Side-chain edits to a minibinder against a Streptomyces toxin

The target was a toxin from an unclassified Streptomyces, possibly a single domain of it: MKFKLGWGRTRKHEWAQALQGLVLPNGDRTPEMLLREYVRQVRGNELVLSRDPLVASPGGPSGAWVTAGDTDLIWVHPAASGVQYGHIIGHEVGHMVNGDEPDPLDLATLFRMLQGICTHTDADLWERSMCRTDFSEERERRAEEFGYFAEEWLQRAPDSTPDLLSNMRNSLETRSAW

The starting minibinder was: MSEEEELEKALKELKELYEELKKKSPDDPRGRFKRALIKKVFERFAEETGDGGVDELAKAMLKAID

Co-folded model of the target and the binder:
């Protein structure tokens, strides 16, 4: 039984392949457009976007992805605008493309997002209760890396000709065999 | 109040909020996102073992909100 899914391919190559089949409409090529089309075309889900300030908290996340049934729900911090908005959206798309479980938040973070509308339960109680929750910094790093990749990918014209410079960079990132 | 009782009270308050959001604004994106967050909290507590009062309450709430 093979433990690994990595066949020696680079992460960027896998990301490009995941996006290659998307049909993007003419016009603005933004991370939000990518999100909408990925959710519609690949996940087959409804998309709900929210900028609700009531779930924003100091020390809380800048964005979140959760699911309910066949719906993907994305929240972006209301203070984010322009390029930062796009970065946050790209990060959440990265979780989807990487096959991560939705909602990477630990319980204390979830409660902090609700704290502006909940009564008096202390965030410290939530943190103590959930210290046992594993949190993967690697999955967050990969989602962030995808965000930068996606911004670059969106700036390129759709093209059947391989990008030689990109291929050279991928070749220099020697693929690991398992 | 013990920490277990405090957590149980918090879960009950979140369930009441869930039901209020569902009744008042079932289709509003802000309410839909908040309801999804509340459900995730219940799921996280329901996955915990060895905390019989809180995890059983969370399981009951997941069943109730469907």
């Amino acid at each position: 039984m093979k433990f690994k899914l990595g066949w020696g391919r680079t992460r960027k190559h896998e990301w490009a392949q995941a996006l290659q089949g998307l049909v993007l409409p003419n016009g603005d090529r933004t991370p939000e457009m990518l999100l909408r089309e990925y959710v519609r075309q690949v996940r087959g889900n409804e998309l709900v976007l929210s900028r609700d300030p009531l779930v924003a908290s100091p020390g809380g996340p800048s964005g979140a992805w959760v699911t309910a049934g066949d719906t993907d729900l994305i929240w972006v911090h209301p203070a984010a605008s322009g390029v930062q908005y796009g970065h946050i959206i790209g990060h959440e798309v990265g979780h989807m493309v990487n096959g991560d479980e939705p909602d990477p938040l630990d319980l204390a973070t979830l409660f902090r997002m609700l704290q502006g509308i909940c009564t008096h339960t202390d965030a410290d109680l939530w943190e103590r209760s959930m210290c046992r929750t594993d949190f993967s910094e690697e999955r967050e790093r990969r989602a962030e890396e995808f965000g930068y990749f996606a911004e670059e990918w969106l700036q390129r014209a759709p093209d059947s000709t391989p990008d030689l410079l990109s291929n050279m960079r991928n070749s220099l990132e020697t693929r690991s065999a398992w | 109040m013990s920490e277990e009782e405090e957590l149980e009270k918090a879960l009950k308050e979140l369930k009441e909020l869930y039901e209020e959001l569902k009744k008042k604004s079932p289709d509003d994106p802000r309410g839909r996102f908040k309801r999804a967050l509340i459900k995730k909290v219940f799921e996280r507590f329901a996955e915990e073992t060895g905390d019989g009062g809180v995890d059983e309450l969370a399981k009951a709430m997941l069943k109730a909100i469907d």

None of these binders was made or tested in a laboratory, so every structure and outcome is a computed prediction.

1. The first variant changed binder Glu13 to Leu in the first helix and Phe45 to Leu in the second. It was predicted to bind far more weakly than the starting design, which remained the current lead. Glu13 had only grazed target His120, whereas Phe45 had rested against target Leu107 and Trp126. The variant could not be placed reliably on the target. Losing the aromatic ring was a plausible cause, but the two edits were not separated.

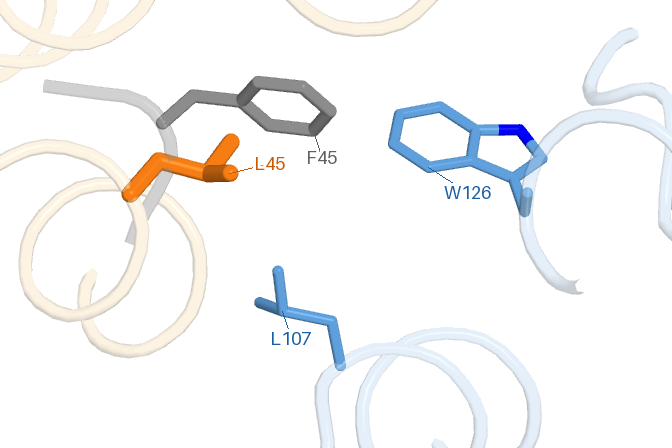
Binder Phe45 to Leu near target Leu107 and Trp126, with the old side chain in gray, the new one in orange and target residues in blue. The close-ups each come from a single predicted structure, whose polar contacts are dashed; some don't hold up in repeat predictions, and the text doesn't count them.

2. Binder Lys9 to Arg, together with Phe33 to Gln, came out far behind in the prediction. Lys9 had scarcely reached target His120, but Phe33, on the second helix, had nestled among target Val66, Leu73, Ile74, Trp75 and Met113. No dependable complex emerged. A polar amide probably suited that greasy patch poorly, although the edit at position 9 may have contributed.

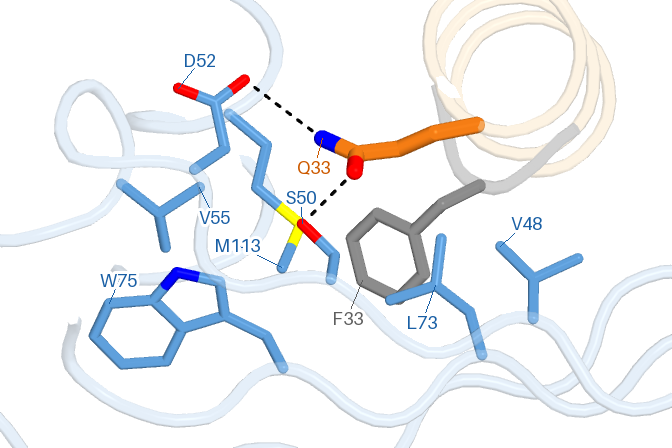
Binder Phe33 to Gln, with target residues including Leu73, Trp75 and Met113.

3. Binder Arg44 to Lys, on the second helix, left predicted binding about the same and was not kept. Arginine had formed a salt bridge with target Asp103, hydrogen-bonded to the backbone of Leu105 and leaned on Leu107. Lysine retained only the Leu107 contact, while binder Glu13 picked up target Cys118 and binder Phe33 picked up target Val55. Either the lost polar interactions mattered little or the new contacts offset them.

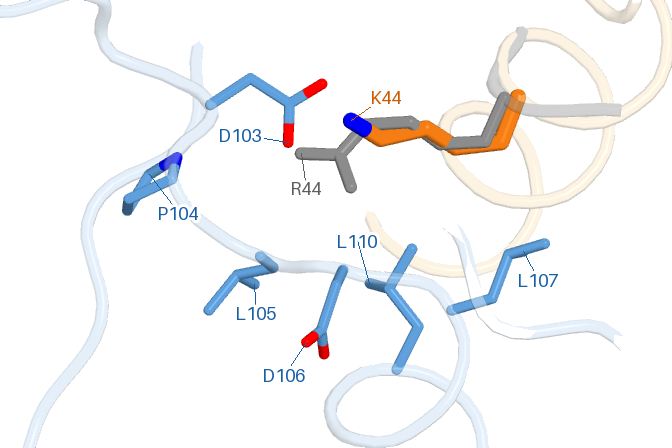
Binder Arg44 to Lys beside target Asp103, Leu105 and Leu107.

4. With binder Glu13 to Ser and Phe33 to Met, the variant was predicted to bind much more weakly. Glu13 had lain at the fringe near target His120, and Phe33 in the hydrophobic patch around target Leu73 and Trp75. The new arrangement was too uncertain to read. Methionine is nonpolar but flexible, so the result hinted that the patch favored a rigid ring, with the serine as a possible second cause.

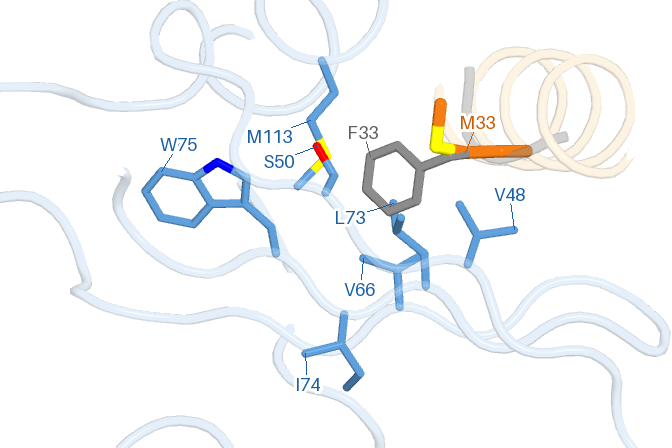
Binder Phe33 to Met among target Val66, Leu73, Trp75 and Met113.

5. Changing binder Arg30 to Leu, early in the second helix, put the variant far behind in the prediction. Arginine had lain against target Asp52, though without a salt bridge. The variant found no convincing position on the target, perhaps because a hydrocarbon made a poorer neighbor for that acidic loop residue than a positively charged group.

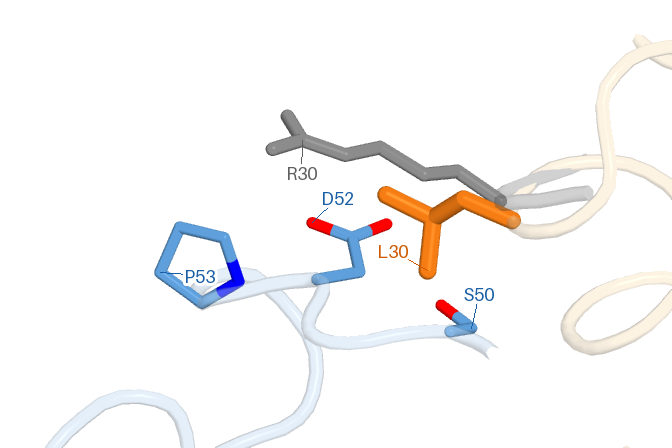
Binder Arg30 to Leu, laid onto the earlier design's pose, near target Ser50, Asp52 and Pro53.

6. Binder Leu37 to Val was predicted to bind far more weakly. From the middle of the second helix, leucine had reached target Val55, Met113 and Leu114, and without it the binding geometry became uncertain. Valine is shorter and branches next to the backbone, so it may have left a gap while also supporting the helix less well.

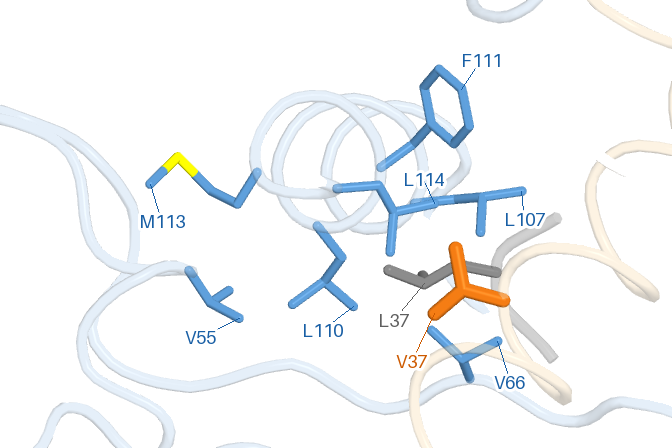
Binder Leu37 to Val, with target residues including Val55, Met113 and Leu114.

7. Binder Phe33 to Ile, made alone, came out far behind in the prediction. No trustworthy contacts replaced those of the ring with the patch around target Val66, Leu73 and Trp75. This variant isolated position 33 and agreed with the glutamine and methionine variants, suggesting that the site needed a broad aromatic face as well as nonpolar character.

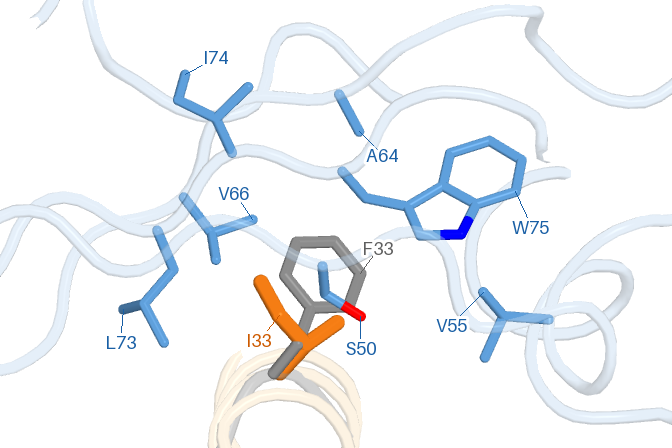
Binder Phe33 to Ile, laid onto the earlier design's pose, near target Val66, Leu73 and Trp75.

8. The variant carrying binder Pro29 to Glu was predicted to bind much more weakly. Proline had only brushed target strand residues Val48, Leu49 and Ser50, and the variant had no well-defined placement. Such light contacts did not explain the loss. Proline may have shaped the start of the second helix, or a charge may have been unwelcome beside that strand.

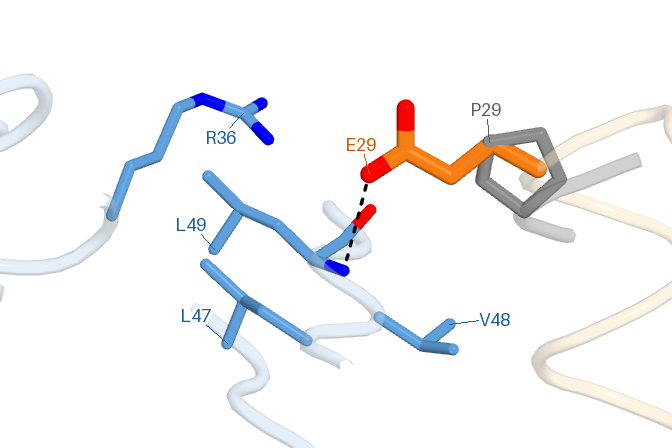
Binder Pro29 to Glu near target Arg36, Leu47, Val48 and Leu49.

9. Binder Ile38 to Phe, on the second helix, fell far behind in the prediction. Isoleucine had made only glancing contact with target Leu114, and the variant's complex could not be modelled with confidence. The contacts offered no clear cause, though the larger ring might have crowded the target or the binder's own helices.

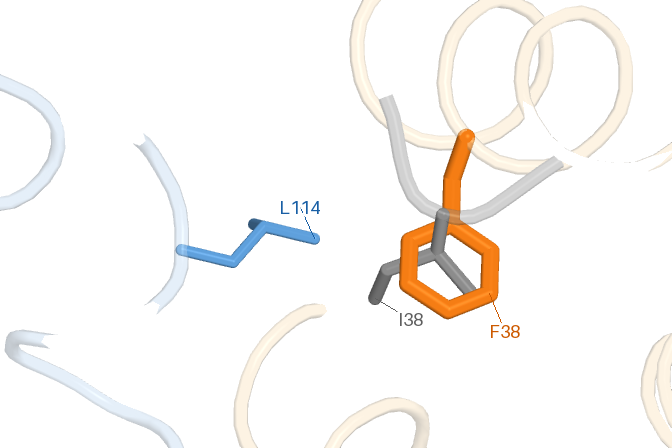
Binder Ile38 to Phe, laid onto the earlier design's pose, beside target Leu114.

10. Binder Ala10 to Ile, on the first helix, was predicted to bind more tightly, and this variant became the current lead. Isoleucine met the same target residues as alanine, Thr121 and Trp126, and presumably filled the space more fully. Elsewhere, binder Glu13 gained contact with target Cys118, and binder Phe45 with target Phe111. The improvement came even though binder Glu43 now sat near the like charge of target Asp103.

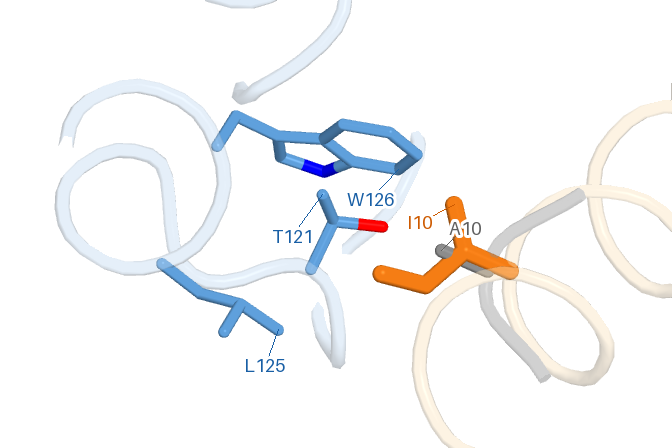
Binder Ala10 to Ile near target Thr121, Leu125 and Trp126.

11. Binder Lys34 to Arg, on the second helix, came out ahead in the prediction and joined Ile10 in the current lead. Both side chains formed a salt bridge with target Asp52 and touched Ile117, but arginine lay against target Leu54 instead of Val55. Binder Phe33 also lost contact with target Ile74. Arginine's longer reach and flat charged group may have paired better with the aspartate.

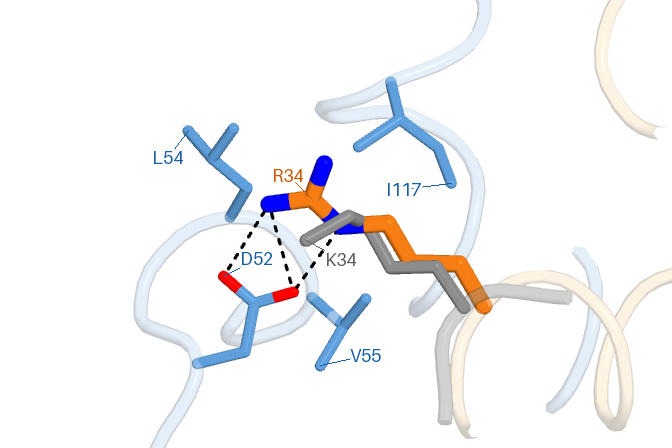
Binder Lys34 to Arg among target Asp52, Leu54, Val55 and Ile117.

12. With binder Arg34 to Val, the variant was predicted to bind far more weakly than the current lead. Arginine had paired with target Asp52 and contacted Leu54 and Ile117, whereas the variant gave no credible bound arrangement. Taken together, lysine, arginine and valine suggested that this position needed a long, positively charged side chain.

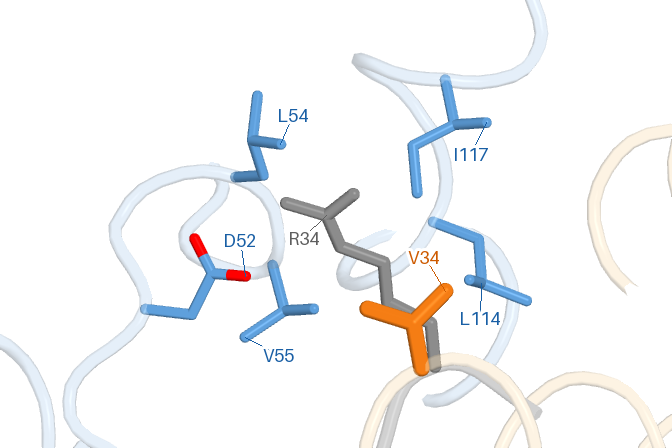
Binder Arg34 to Val near target Asp52, Leu54 and Ile117.

13. Binder Arg32 to Leu and Lys40 to Met, both on the second helix, came out ahead in the prediction and were carried into the current lead. Position 32 gave up a salt bridge with target Glu46 but stayed against Val48. Lys40 had contacted target Leu110, and methionine added Val66 and Leu105, while binder Ala36 eased away from target Leu73. Broader nonpolar packing plausibly outweighed the losses, but neither edit could be credited alone.

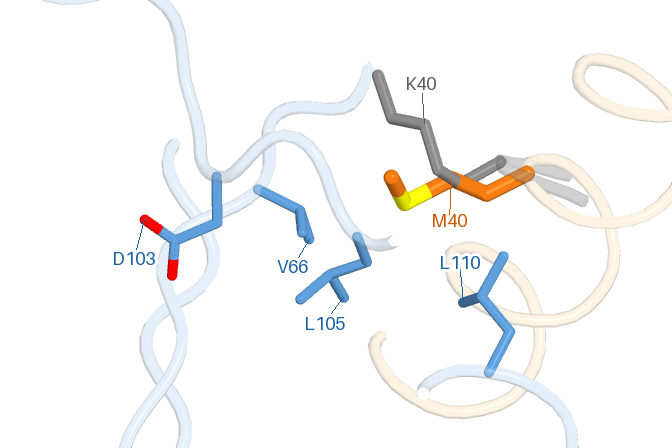
Binder Lys40 to Met among target Val66, Asp103, Leu105 and Leu110.

14. Binder Met40 to Trp was predicted to bind much more weakly, so methionine stayed. Tryptophan held on to target Leu110 but lost Val66 and Leu105. Despite its size, the rigid ring apparently could not follow a surface that the flexible methionine had fitted.

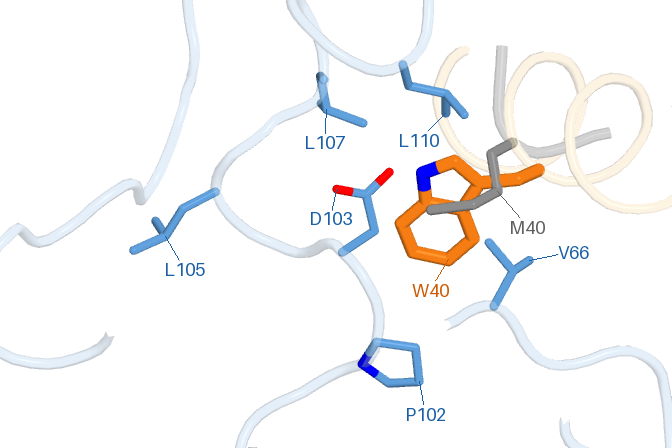
Binder Met40 to Trp, with target residues including Val66, Leu105 and Leu110.

15. Binder Leu17 to Val in the first helix and Val41 to Thr in the second came out about level in the prediction, and neither was kept. The shorter residue at 17 now only skimmed target Ile117. Threonine at 41 retained target Phe111 but lost Leu110. Both positions seemed to tolerate modest change, at least in combination, perhaps helped by threonine's resemblance in shape to valine.

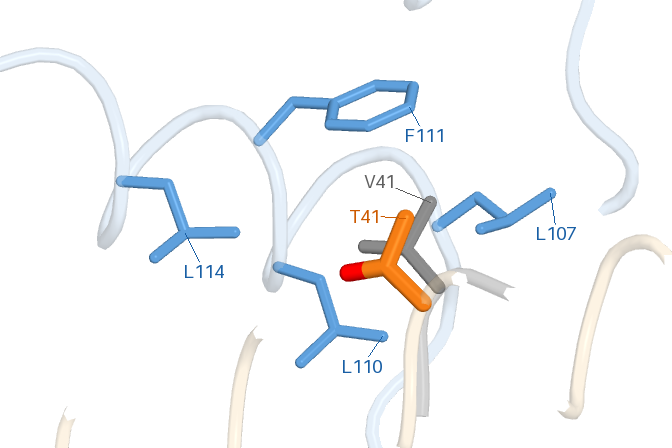
Binder Val41 to Thr near target Leu107, Leu110, Phe111 and Leu114.

16. Binder Ile10 to Leu with Ala36 to Pro came out far behind in the prediction. In the current lead, Ile10 rested on target His120, whereas leucine met target Phe111, Thr121 and Trp126. Position 36 went from lightly touching target Val66 and Leu73 to lightly touching Val66 and Ala68. Binder Glu13 lost its packing against target His120, and binder Pro29 against target Val48. Proline lacks the backbone hydrogen that a helix uses for bonding and may have distorted the second helix, though its effect was not isolated.

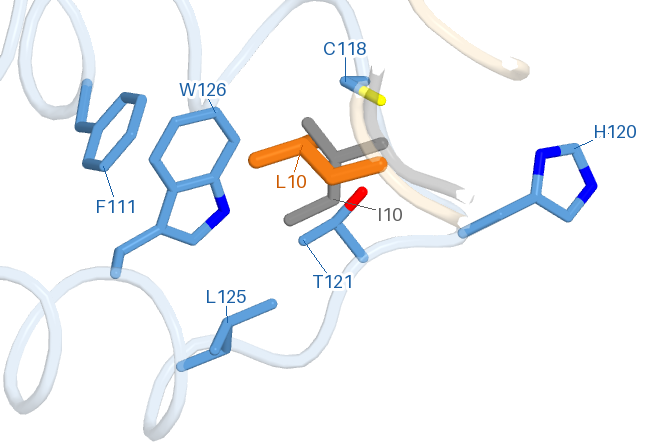
Binder Ile10 to Leu near target Phe111, His120, Thr121 and Trp126.

The best design overall was variant 13, which combined Ala10 to Ile, Arg32 to Leu, Lys34 to Arg and Lys40 to Met. It was predicted to bind far more tightly than the starting design, with a confidently modelled interface.

Its sequence was: MSEEEELEKILKELKELYEELKKKSPDDPRGLFRRALIKMVFERFAEETGDGGVDELAKAMLKAID

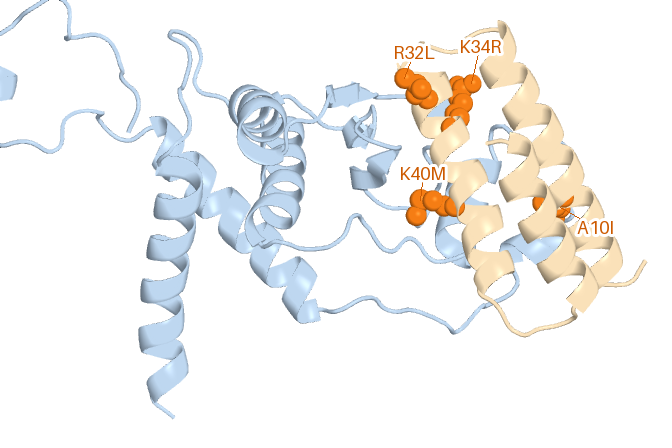
The final complex, with the target in pale blue, the binder in pale orange and side chains that differ from the start as orange spheres.

Against this target, the predictions favored a largely nonpolar face on the binder's second helix. That meant an aromatic Phe33 against the patch around target Leu73 and Trp75, a full-length Leu37 against target Val55, Met113 and Leu114, and a flexible Met40, introduced along with Leu32, reaching target Val66, Leu105 and Leu110. Beside target Asp52, they favored long, positive side chains at binder positions 30 and 34, with arginine ahead of lysine at 34. On the first helix, isoleucine was preferred to alanine at position 10.

The predictions also favored retaining binder Pro29, Ile38 and, less certainly, Phe45, while positions 17, 41 and 44 tolerated the conservative edits tried. They argued against removing the ring at 33, shortening 37, neutralizing 30 or 34, placing bulky rings at 38 or 40, and probably putting proline in the middle of the second helix.